# Around an Exposed Tryptophan: a Three-Helix Binder on a Dehydratase-Like Protein

A tryptophan on a β-strand is the most distinctive feature of this site. Its broad aromatic ring lies close to a helix lined with phenylalanine, valine, methionine and alanine, with charged residues at one end. The target is a putative pterin-4-alpha-carbinolamine dehydratase from Gammaproteobacteria, and the binder is a small protein of three helices.

The structures and the verdicts here are computed predictions; no affinity has been measured.

Target sequence: MNTLSLEPFFQQHPDWRMKAGKLHREYHFKDFVQAFGFMTQVAMLSERANHHPDWTNSYNKVTINLTSHDVQTVTGKDIALAIAIEQVWSNYK

Starting binder sequence: GDLAPDGRPTSRRLIRIAKRHLREFRESSEPEALMYRFGREMSELARRAAVSKPETIDMNELFRQ

A model of the two together, with the target as the first chain:
């Protein structure tokens, strides 16, 4: 039963998009210092949710890709984590 | 390992402290306040470590263990 609608999420969070079947966003920070702090906060959210992103970092850029590997698609867990990450990001804008 | 010869934190120390914060966060009854504080502390530690060209930090290490 995979009838998840992503349209409301994308309307609320237009910087996210589907890329290669995953929920995808790039974040750009002032410097590495802010990017590192952000990533440690996202790591905390991920551990609490027991749901972890595929991510990369290059200095001030953080790239996040979310999917649920057990079912090989985006699920509500990915949406919930993306929303939580957006809340953390709001402190860095 | 945890300090460079000039006394600044190494990337190993950054990751080790971040892992400690993850453990404390997991058990916290006030997770939002801790997450904000720990993020600020980790940024400050990274600032102290970035005196020269920083090595690449593998952030996936946070999820190992």
């Amino acid at each position: 039963m995979n009838t998840l609608s992503l349209e409301p999420f994308f309307q609320q969070h237009p910087d996210w998009r589907m890329k290669a079947g995953k929920l995808h966003r790039e974040y750009h920070f002032k410097d590495f210092v802010q990017a590192f702090g952000f990533m440690t906060q996202v790591a905390m959210l991920s551990e609490r949710a027991n749901h972890h992103p595929d991510w990369t970092n290059s200095y001030n850029k953080v790239t996040i890709n979310l999917t649920s590997h057990d079912v090989q698609t985006v699920t509500g867990k990915d949406i919930a984590l993306a929303i939580a990450i957006e809340q953390v990001w709001s402190n860095y804008k | 390992g945890d300090l460079a010869p000039d006394g600044r934190p190494t990337s190993r120390r950054l990751i080790r402290i971040a892992k400690r914060h993850l453990r404390e966060f997991r058990e916290s009854s006030e997770p939002e306040a801790l997450m904000y504080r720990f993020g600020r502390e980790m940024s400050e530690l990274a600032r102290r470590a970035a005196v020269s060209k920083p090595e690449t930090i593998d952030m996936n290490e946070l999820f190992r263990q």

The tryptophan is the target's Trp55. In the starting model, the binder's third helix meets it through Met59, Asn60 and Phe63. The binder's first helix runs along the target's Met44 and Glu47, and its second helix covers the target's Val33 and Phe36. Each design below is compared with the current lead, which at first is the starting binder.

## Helix 2 over Val33 and Phe36

The first design combines M42I and R47K on the binder's second helix with I57L in the loop before the third. Annotation for M42I, R47K and I57L together: affinity-reducing, by a large predicted margin. The direct contacts barely change. Residue 42 still packs against the target's Phe36 and Thr40, residue 47 still covers Val33, and Leu57 keeps Phe32 while adding Phe36. Nearby, the binder's Ser43 loses its packing on Val33 and Ala46 loses Phe36. These small shifts do not account for so large a drop, and the substitutions cannot be separated. The lead stays as it was.

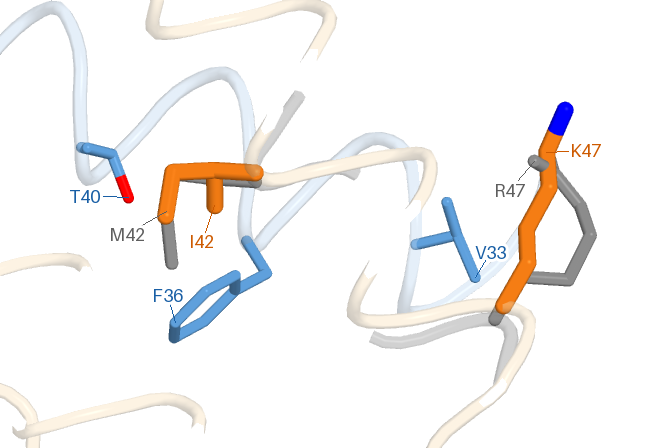
M42I and R47K near the target's Val33, Phe36 and Thr40, with the old side chains in gray, the new ones in orange and the target's residues in blue. Dashes in these pictures mark polar contacts in a single prediction; the description keeps to bonds found in a majority of the models.

The next design changes only helix 2's Arg47, with R47Y. Note: R47Y is expected to weaken the complex with the target, and strongly. In the lead, the arginine's long chain lies against the target's Val33. With tyrosine, the model no longer settles on a trustworthy placement, so no new contacts can be read. A likely reason is that a bulky aromatic ring does not fit where a slim, flexible chain does. R47Y is not carried forward.

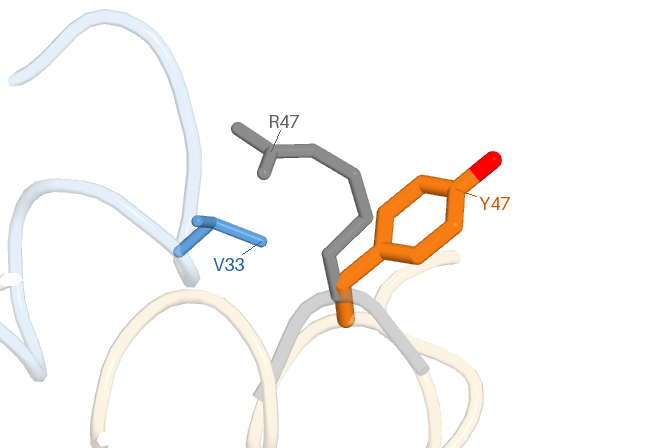
R47Y beside the target's Val33.

## Helix 1 along Ala43, Met44 and Glu47

Leu22 sits on the binder's first helix, and the substitution here is L22I. With L22I, predicted binding comes out stronger than for the current lead. Isoleucine keeps the leucine's packing on the target's Ala43, Met44 and Glu47, and the binder's Leu62, on helix 3, now also reaches Ala43. The two side chains are equally greasy and similar in size, so the gain probably comes from a subtle difference in shape. L22I is carried forward, making Ile22 part of the new lead.

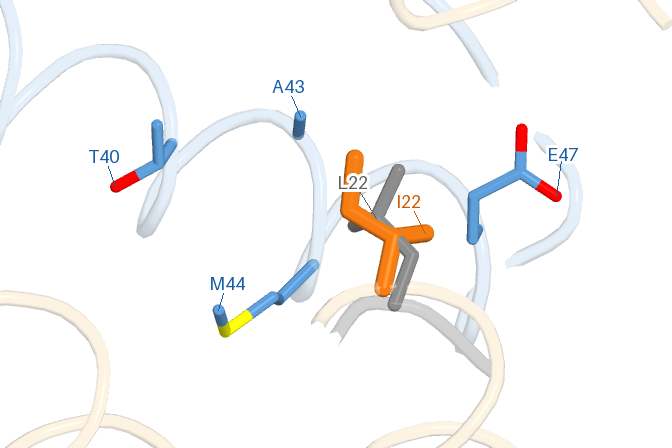
L22I near the target's Thr40, Ala43, Met44 and Glu47.

The same position then receives I22Y. If I22Y is introduced into the binder, binding to the target is predicted to weaken greatly. Ile22's packing on Ala43, Met44 and Glu47 gives way to a model without a dependable pose. Tyrosine is larger than isoleucine and carries a polar hydroxyl, and either feature may be unwelcome beside Ala43 and Met44. The lead keeps Ile22.

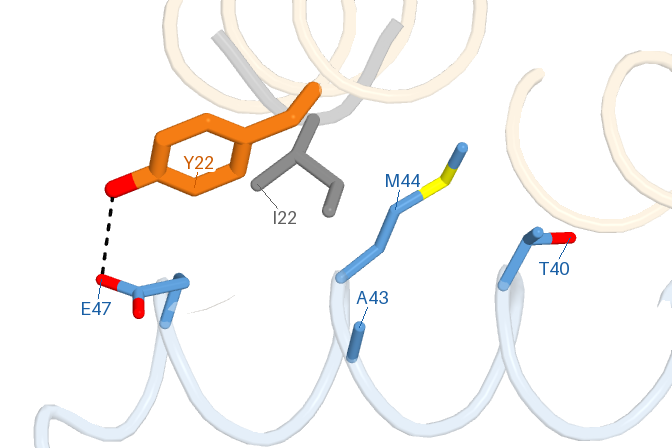
I22Y near the target's Thr40, Ala43, Met44 and Glu47.

Another design joins I22F with N60S and F63L, both on helix 3. In the modelled complex, this trio renders the binder far less sticky toward the target. Before the change, Asn60 hydrogen-bonds with Trp55, while Phe63 packs on Ala43, Ser46, His52, Pro53 and Trp55. Afterward, none of the changed residues can be placed reliably. Phenylalanine is bulkier than isoleucine at position 22, and leucine gives up the aromatic ring at 63, but the design cannot say which loss matters most. None of the trio is kept.

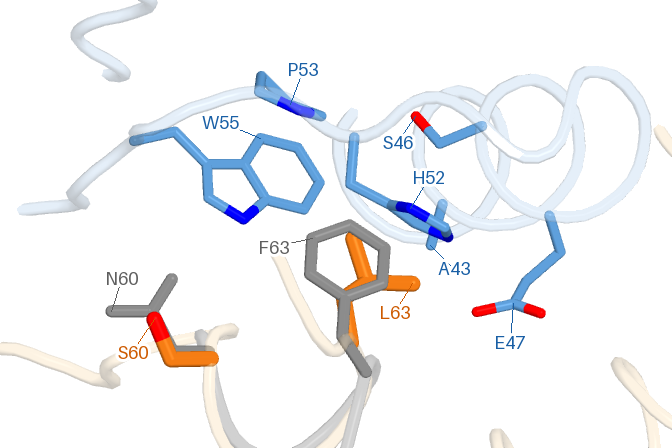
F63L and N60S near the target's Ala43, Ser46, Glu47, His52, Pro53 and Trp55.

## The Arg48 end

At the other end of helix 1, F25M is combined with K53L in a loop and N60E on helix 3. Binding to the target after F25M, K53L and N60E: reduced, tentatively, in this prediction. Met25 still packs on the target's Met44 and Arg48, and its backbone gains a hydrogen bond to Arg48. Residue 53 has no steady target contact before or after. Glu60, however, lacks Asn60's hydrogen bond with Trp55, and the binder's Ser43 loses its bond to the backbone of Val33. New packing on Met44 and Thr40 by other binder residues does not make up the difference. The loss at position 60 may contribute, but it is not isolated. The lead is unchanged.

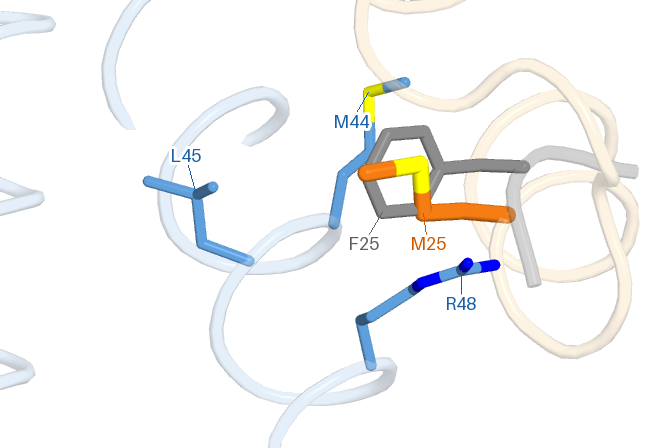
F25M near the target's Met44, Leu45 and Arg48.

Pro31 lies in the loop between the first two helices, and the next substitution is P31D. Annotation for P31D: affinity-enhancing, by prediction. In the lead, the proline grazes the target's Arg48; the aspartate makes no steady contact of its own. Meanwhile the neighboring Glu30 of the binder comes to pack on Arg48, and Tyr36 reaches the target's Val88. An acidic residue near a positively charged arginine is plausibly favorable even without a settled salt bridge. P31D joins the lead.

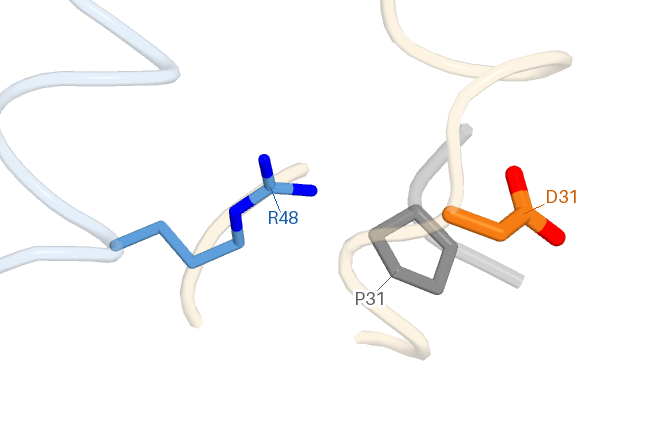
P31D near the target's Arg48.

## Helix 3 beside Trp55

Leu62 packs on the target's Ala43 and Trp55 from the binder's third helix, and here it is replaced through L62Y. Note: L62Y is expected to weaken the complex with the target, by a wide margin. The tyrosine actually touches more of the target, adding Met39 and Thr40, and it hydrogen-bonds to Thr40. The cost appears around it: Asn60 loses its hydrogen bond with Trp55, Met59 leaves Phe36, and Met35's backbone gives up its bond to Gln41. The larger side chain probably disturbs neighbors that were already well placed. Leu62 remains in the lead.

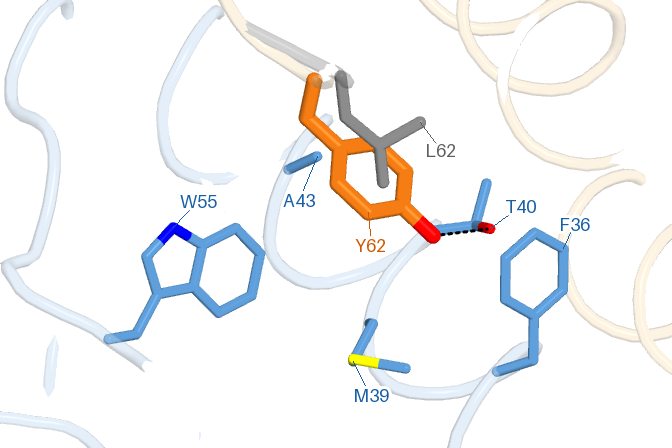
L62Y near the target's Phe36, Met39, Thr40, Ala43 and Trp55.

## Small residues in helix 2 and the following loop

This design makes G39A and S43A on helix 2 and P54G in the loop that follows. With G39A, S43A and P54G, predicted binding comes out far stronger than for the current lead. Ala39 packs on the target's Thr40 and Gln41, where glycine only grazed Gly37 and Gln41. Ala43 gives up serine's hydrogen bond to the backbone of Val33, and Gly54 gives up proline's packing on Phe32 and Tyr59. Elsewhere, the binder's Leu14 and Ala46 now reach Phe32, and Lys53 packs on Tyr59, though contacts with Val88 disappear. Small nonpolar side chains may let helix 2 settle better against Phe32, but the credit belongs to the group. All these substitutions are carried forward.

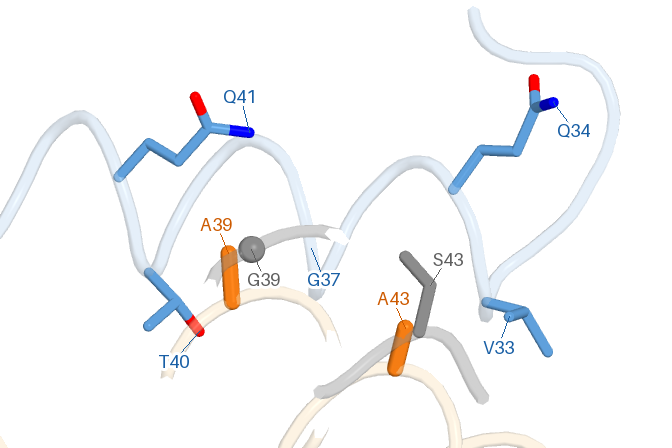
G39A and S43A near the target's Val33, Gln34, Gly37, Thr40 and Gln41.

## Charge and bulk near Glu47 and Met44

R26A on helix 1 is paired with F38V on helix 2 and N60S on helix 3. If R26A, F38V and N60S are introduced into the binder, binding to the target is predicted to weaken greatly. Arg26 forms a salt bridge with the target's Glu47, which alanine cannot do. Val38 packs on Ala43, Met44 and Glu47, whereas Phe38 packed on Met44 alone, and Ser60 still hydrogen-bonds to target backbone. The whole binder shifts, and Ile22 loses Ala43 and Glu47. The missing charge pair is a reasonable suspect, though not a proven one. The lead keeps Arg26, Phe38 and Asn60.

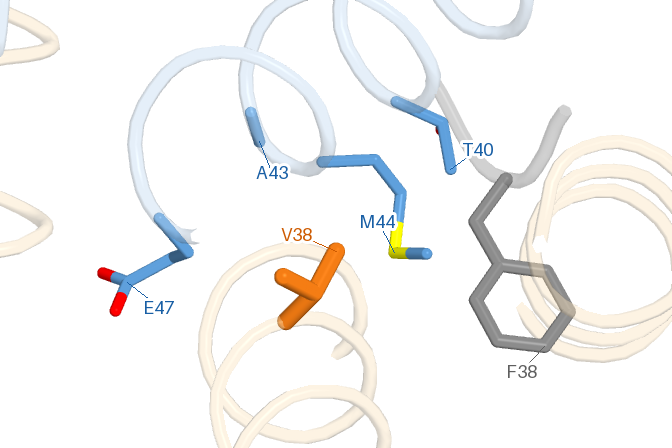
F38V near the target's Thr40, Ala43, Met44 and Glu47, with the old binder laid onto the new pose.

## The loop facing Trp55 and Tyr59

Asp58 lies just before helix 3, and it is changed by D58N. In the modelled complex, D58N renders the binder no more or less sticky toward the target. Aspartate and asparagine alike only brush the target's Trp55 and Thr56. They are nearly the same size, and the lost charge had no firm partner here, which fits the flat result. The lead retains Asp58.

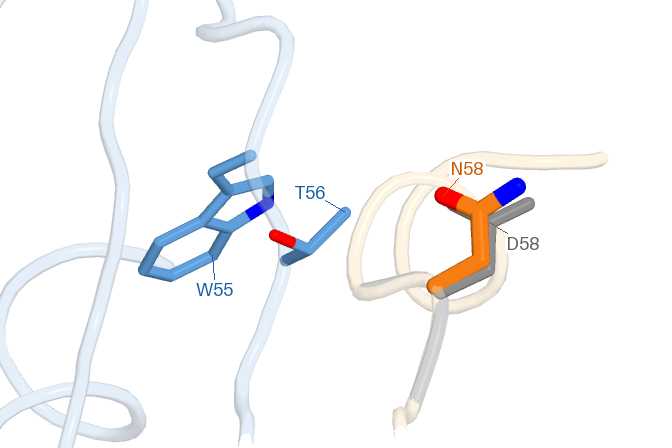
D58N near the target's Trp55 and Thr56.

In the same loop, K53R exchanges one positively charged side chain for another. Binding to the target after K53R: reduced, tentatively, but by a large predicted amount. Lys53 packs on the target's Tyr59, while Arg53 finds no steady contact. Since the charge is preserved, the arginine's bulkier end group may be what suits this spot less well. That lost contact alone hardly explains the size of the drop. Lys53 stays in the lead.

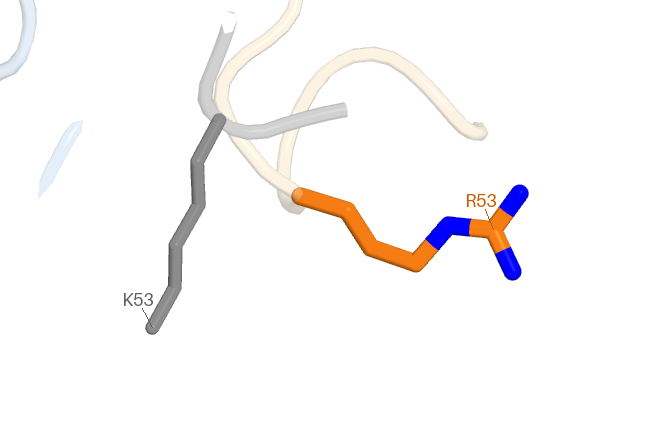
K53R, with the old binder laid onto the new pose.

## Phe63 and its neighbors

H21V on helix 1 comes together with N60F and F63T on helix 3. Annotation for H21V, N60F and F63T: affinity-reducing, with a large predicted loss. Thr63 holds on to His52 and Trp55 but loses the phenylalanine's packing on Ala43, Ser46 and Pro53. Phe60 cannot replace Asn60's hydrogen bond to the backbone of Trp55, and Val21 gives up a light touch on Met44. Some loop contacts with Tyr59 appear, without rescuing the design. Threonine's smaller, more polar side chain probably fills this pocket poorly, although the separate effects remain mixed. The lead is unchanged.

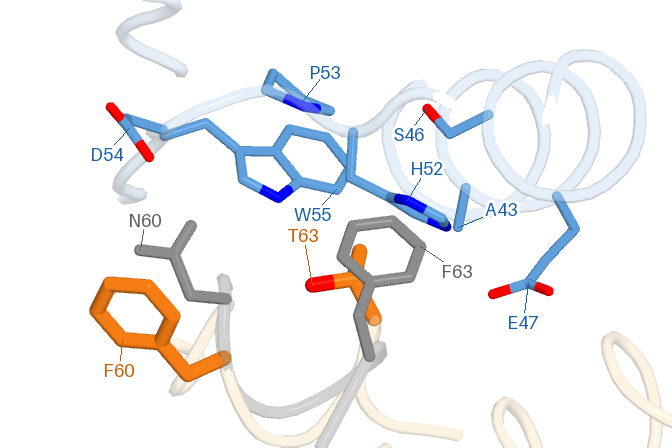
F63T and N60F near the target's Ala43, Ser46, Glu47, His52, Pro53, Asp54 and Trp55.

## Against Phe32 and Phe36

Ala46 faces the target's Phe32 and Phe36 from helix 2, and the substitution is A46W. Note: A46W is expected to weaken the complex with the target severely. The alanine packs closely on both rings; with tryptophan, the model gives no reliable placement. Aromatic surfaces often attract each other, but here the much larger side chain probably has no room. Ala46 is retained.

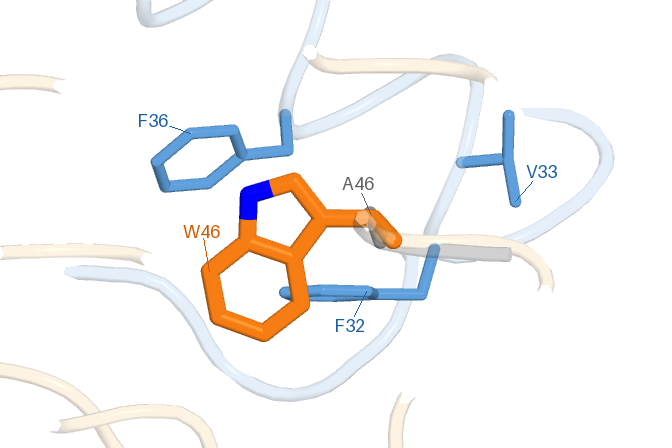
A46W near the target's Phe32, Val33 and Phe36.

L14M and A18I, on helix 1, are then joined by S52V in the loop before helix 3. With L14M, A18I and S52V, predicted binding comes out weaker than for the current lead. Met14 still packs on Phe32 and Phe36, Ile18 packs on Phe36 where alanine only grazed it, and Val52 touches Tyr59 as lightly as serine did. In exchange, Ile22 loses Ala43, Ala39 loses Thr40, and Glu30's backbone loses its hydrogen bond to Arg48. Extra bulk at position 18 may unsettle the fit, but the substitutions are not separated. None is adopted.

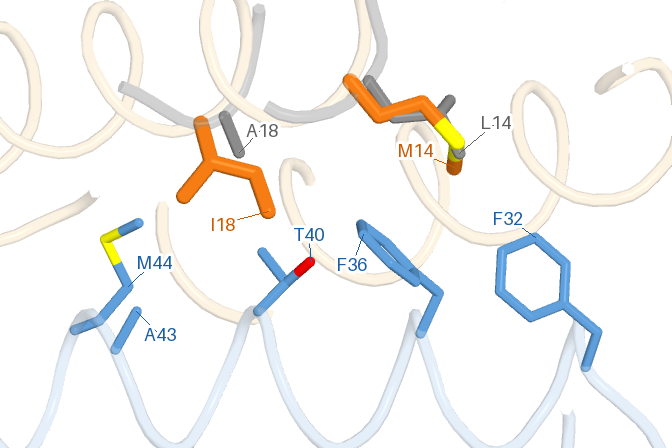
L14M and A18I near the target's Phe32, Phe36, Thr40, Ala43 and Met44.

Nearby on helix 1, R13L replaces a charged side chain with a greasy one. If R13L is introduced into the binder, binding to the target is predicted to stay about the same. Neither arginine nor leucine makes a steady target contact, so there is little at the interface for the change to affect. The lead keeps Arg13.

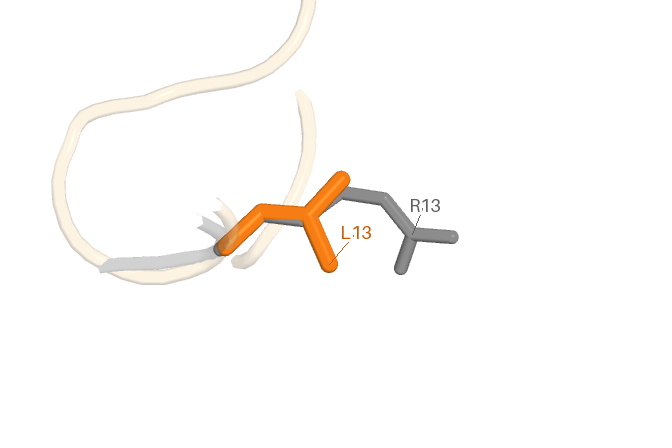
R13L on the binder's first helix.

Position 14 is tested by itself with L14N. In the modelled complex, L14N renders the binder far less sticky toward the target. Leu14 packs on Phe32 and Phe36, but the asparagine version has no dependable pose. A polar amide is a poor match for a greasy, aromatic surface, which likely explains the loss. Leu14 stays.

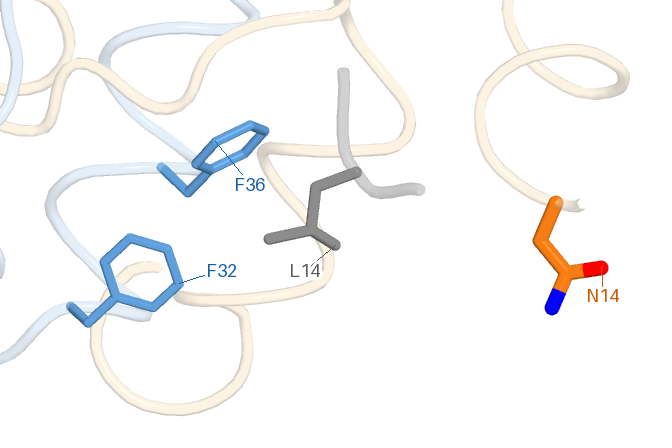
L14N near the target's Phe32 and Phe36, with the variant laid onto the earlier design's pose.

## Helix 2 at Thr40 and Gln41

This design combines A39K and R47M on helix 2 with T56Q in the following loop. Binding to the target after A39K, R47M and T56Q: reduced, tentatively, with a large predicted drop. Lys39 keeps Gln41 but loses Thr40, Met47 still packs on Val33, and Gln56 only brushes Asn57. The binder's Asp31 gains a salt bridge with Arg48, yet Glu30 loses its contacts with that arginine and Ala46 loses Phe36. A long, charged lysine may fit less well than compact alanine at position 39, but the group hides its individual effect. The lead does not change.

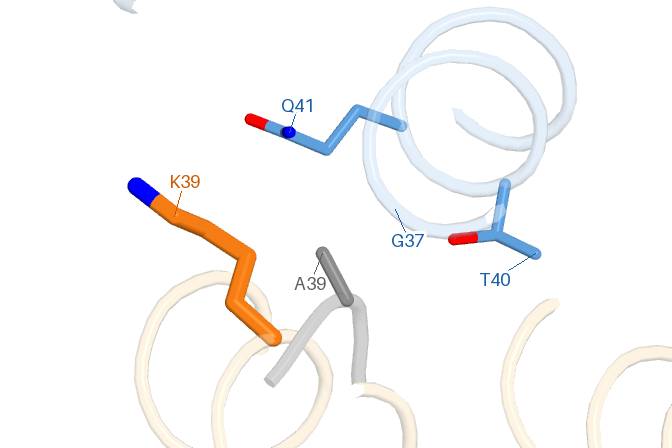
A39K near the target's Gly37, Thr40 and Gln41.

## The complete interface

The best design overall is the one carrying L22I, P31D, G39A, S43A and P54G. It is predicted to bind far better than the starting binder, with a confidently modelled interface.

Final binder sequence: GDLAPDGRPTSRRLIRIAKRHIREFRESSEDEALMYRFAREMAELARRAAVSKGETIDMNELFRQ

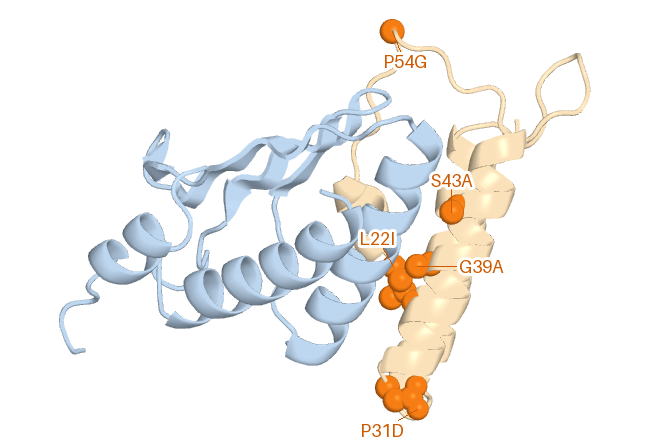
The whole final complex, with the target in pale blue, the binder in pale orange and the side chains that differ from the start as orange spheres.

## What this target wants from a binder

The predictions favor a compact, greasy surface over the target's Phe32 and Phe36. Leucine at binder position 14 and alanine at 46 serve it well; polar asparagine at 14 and bulky tryptophan at 46 are each strongly disfavored on their own. Next to Ala43 and Met44, position 22 favors isoleucine over leucine, while tyrosine is a clear thing to avoid.

Around Trp55, the best model relies on Met59, Asn60 and Phe63. Phenylalanine at 63 fills the space between Trp55, His52 and Pro53, and asparagine at 60 hydrogen-bonds to the strand's backbone. Replacements at both positions appear only in weaker designs, but always in company, so their individual value is unproven. Leucine at 62 is better supported, since tyrosine there fails alone despite its added contacts.

Charge matters mostly at the edges. Arginine at 26 pairs with the target's Glu47, though its importance is not isolated, and aspartate at 31 is favored near Arg48. Lysine at 53 is preferred to arginine beside Tyr59, and arginine at 47 to tyrosine over Val33. Small residues at 39, 43 and 54 help as a set. Positions 13 and 58 tolerate the changes tried, so they offer little leverage. The broader lesson is that extra contacts do not guarantee a better prediction: a new side chain must also leave its neighbors in place.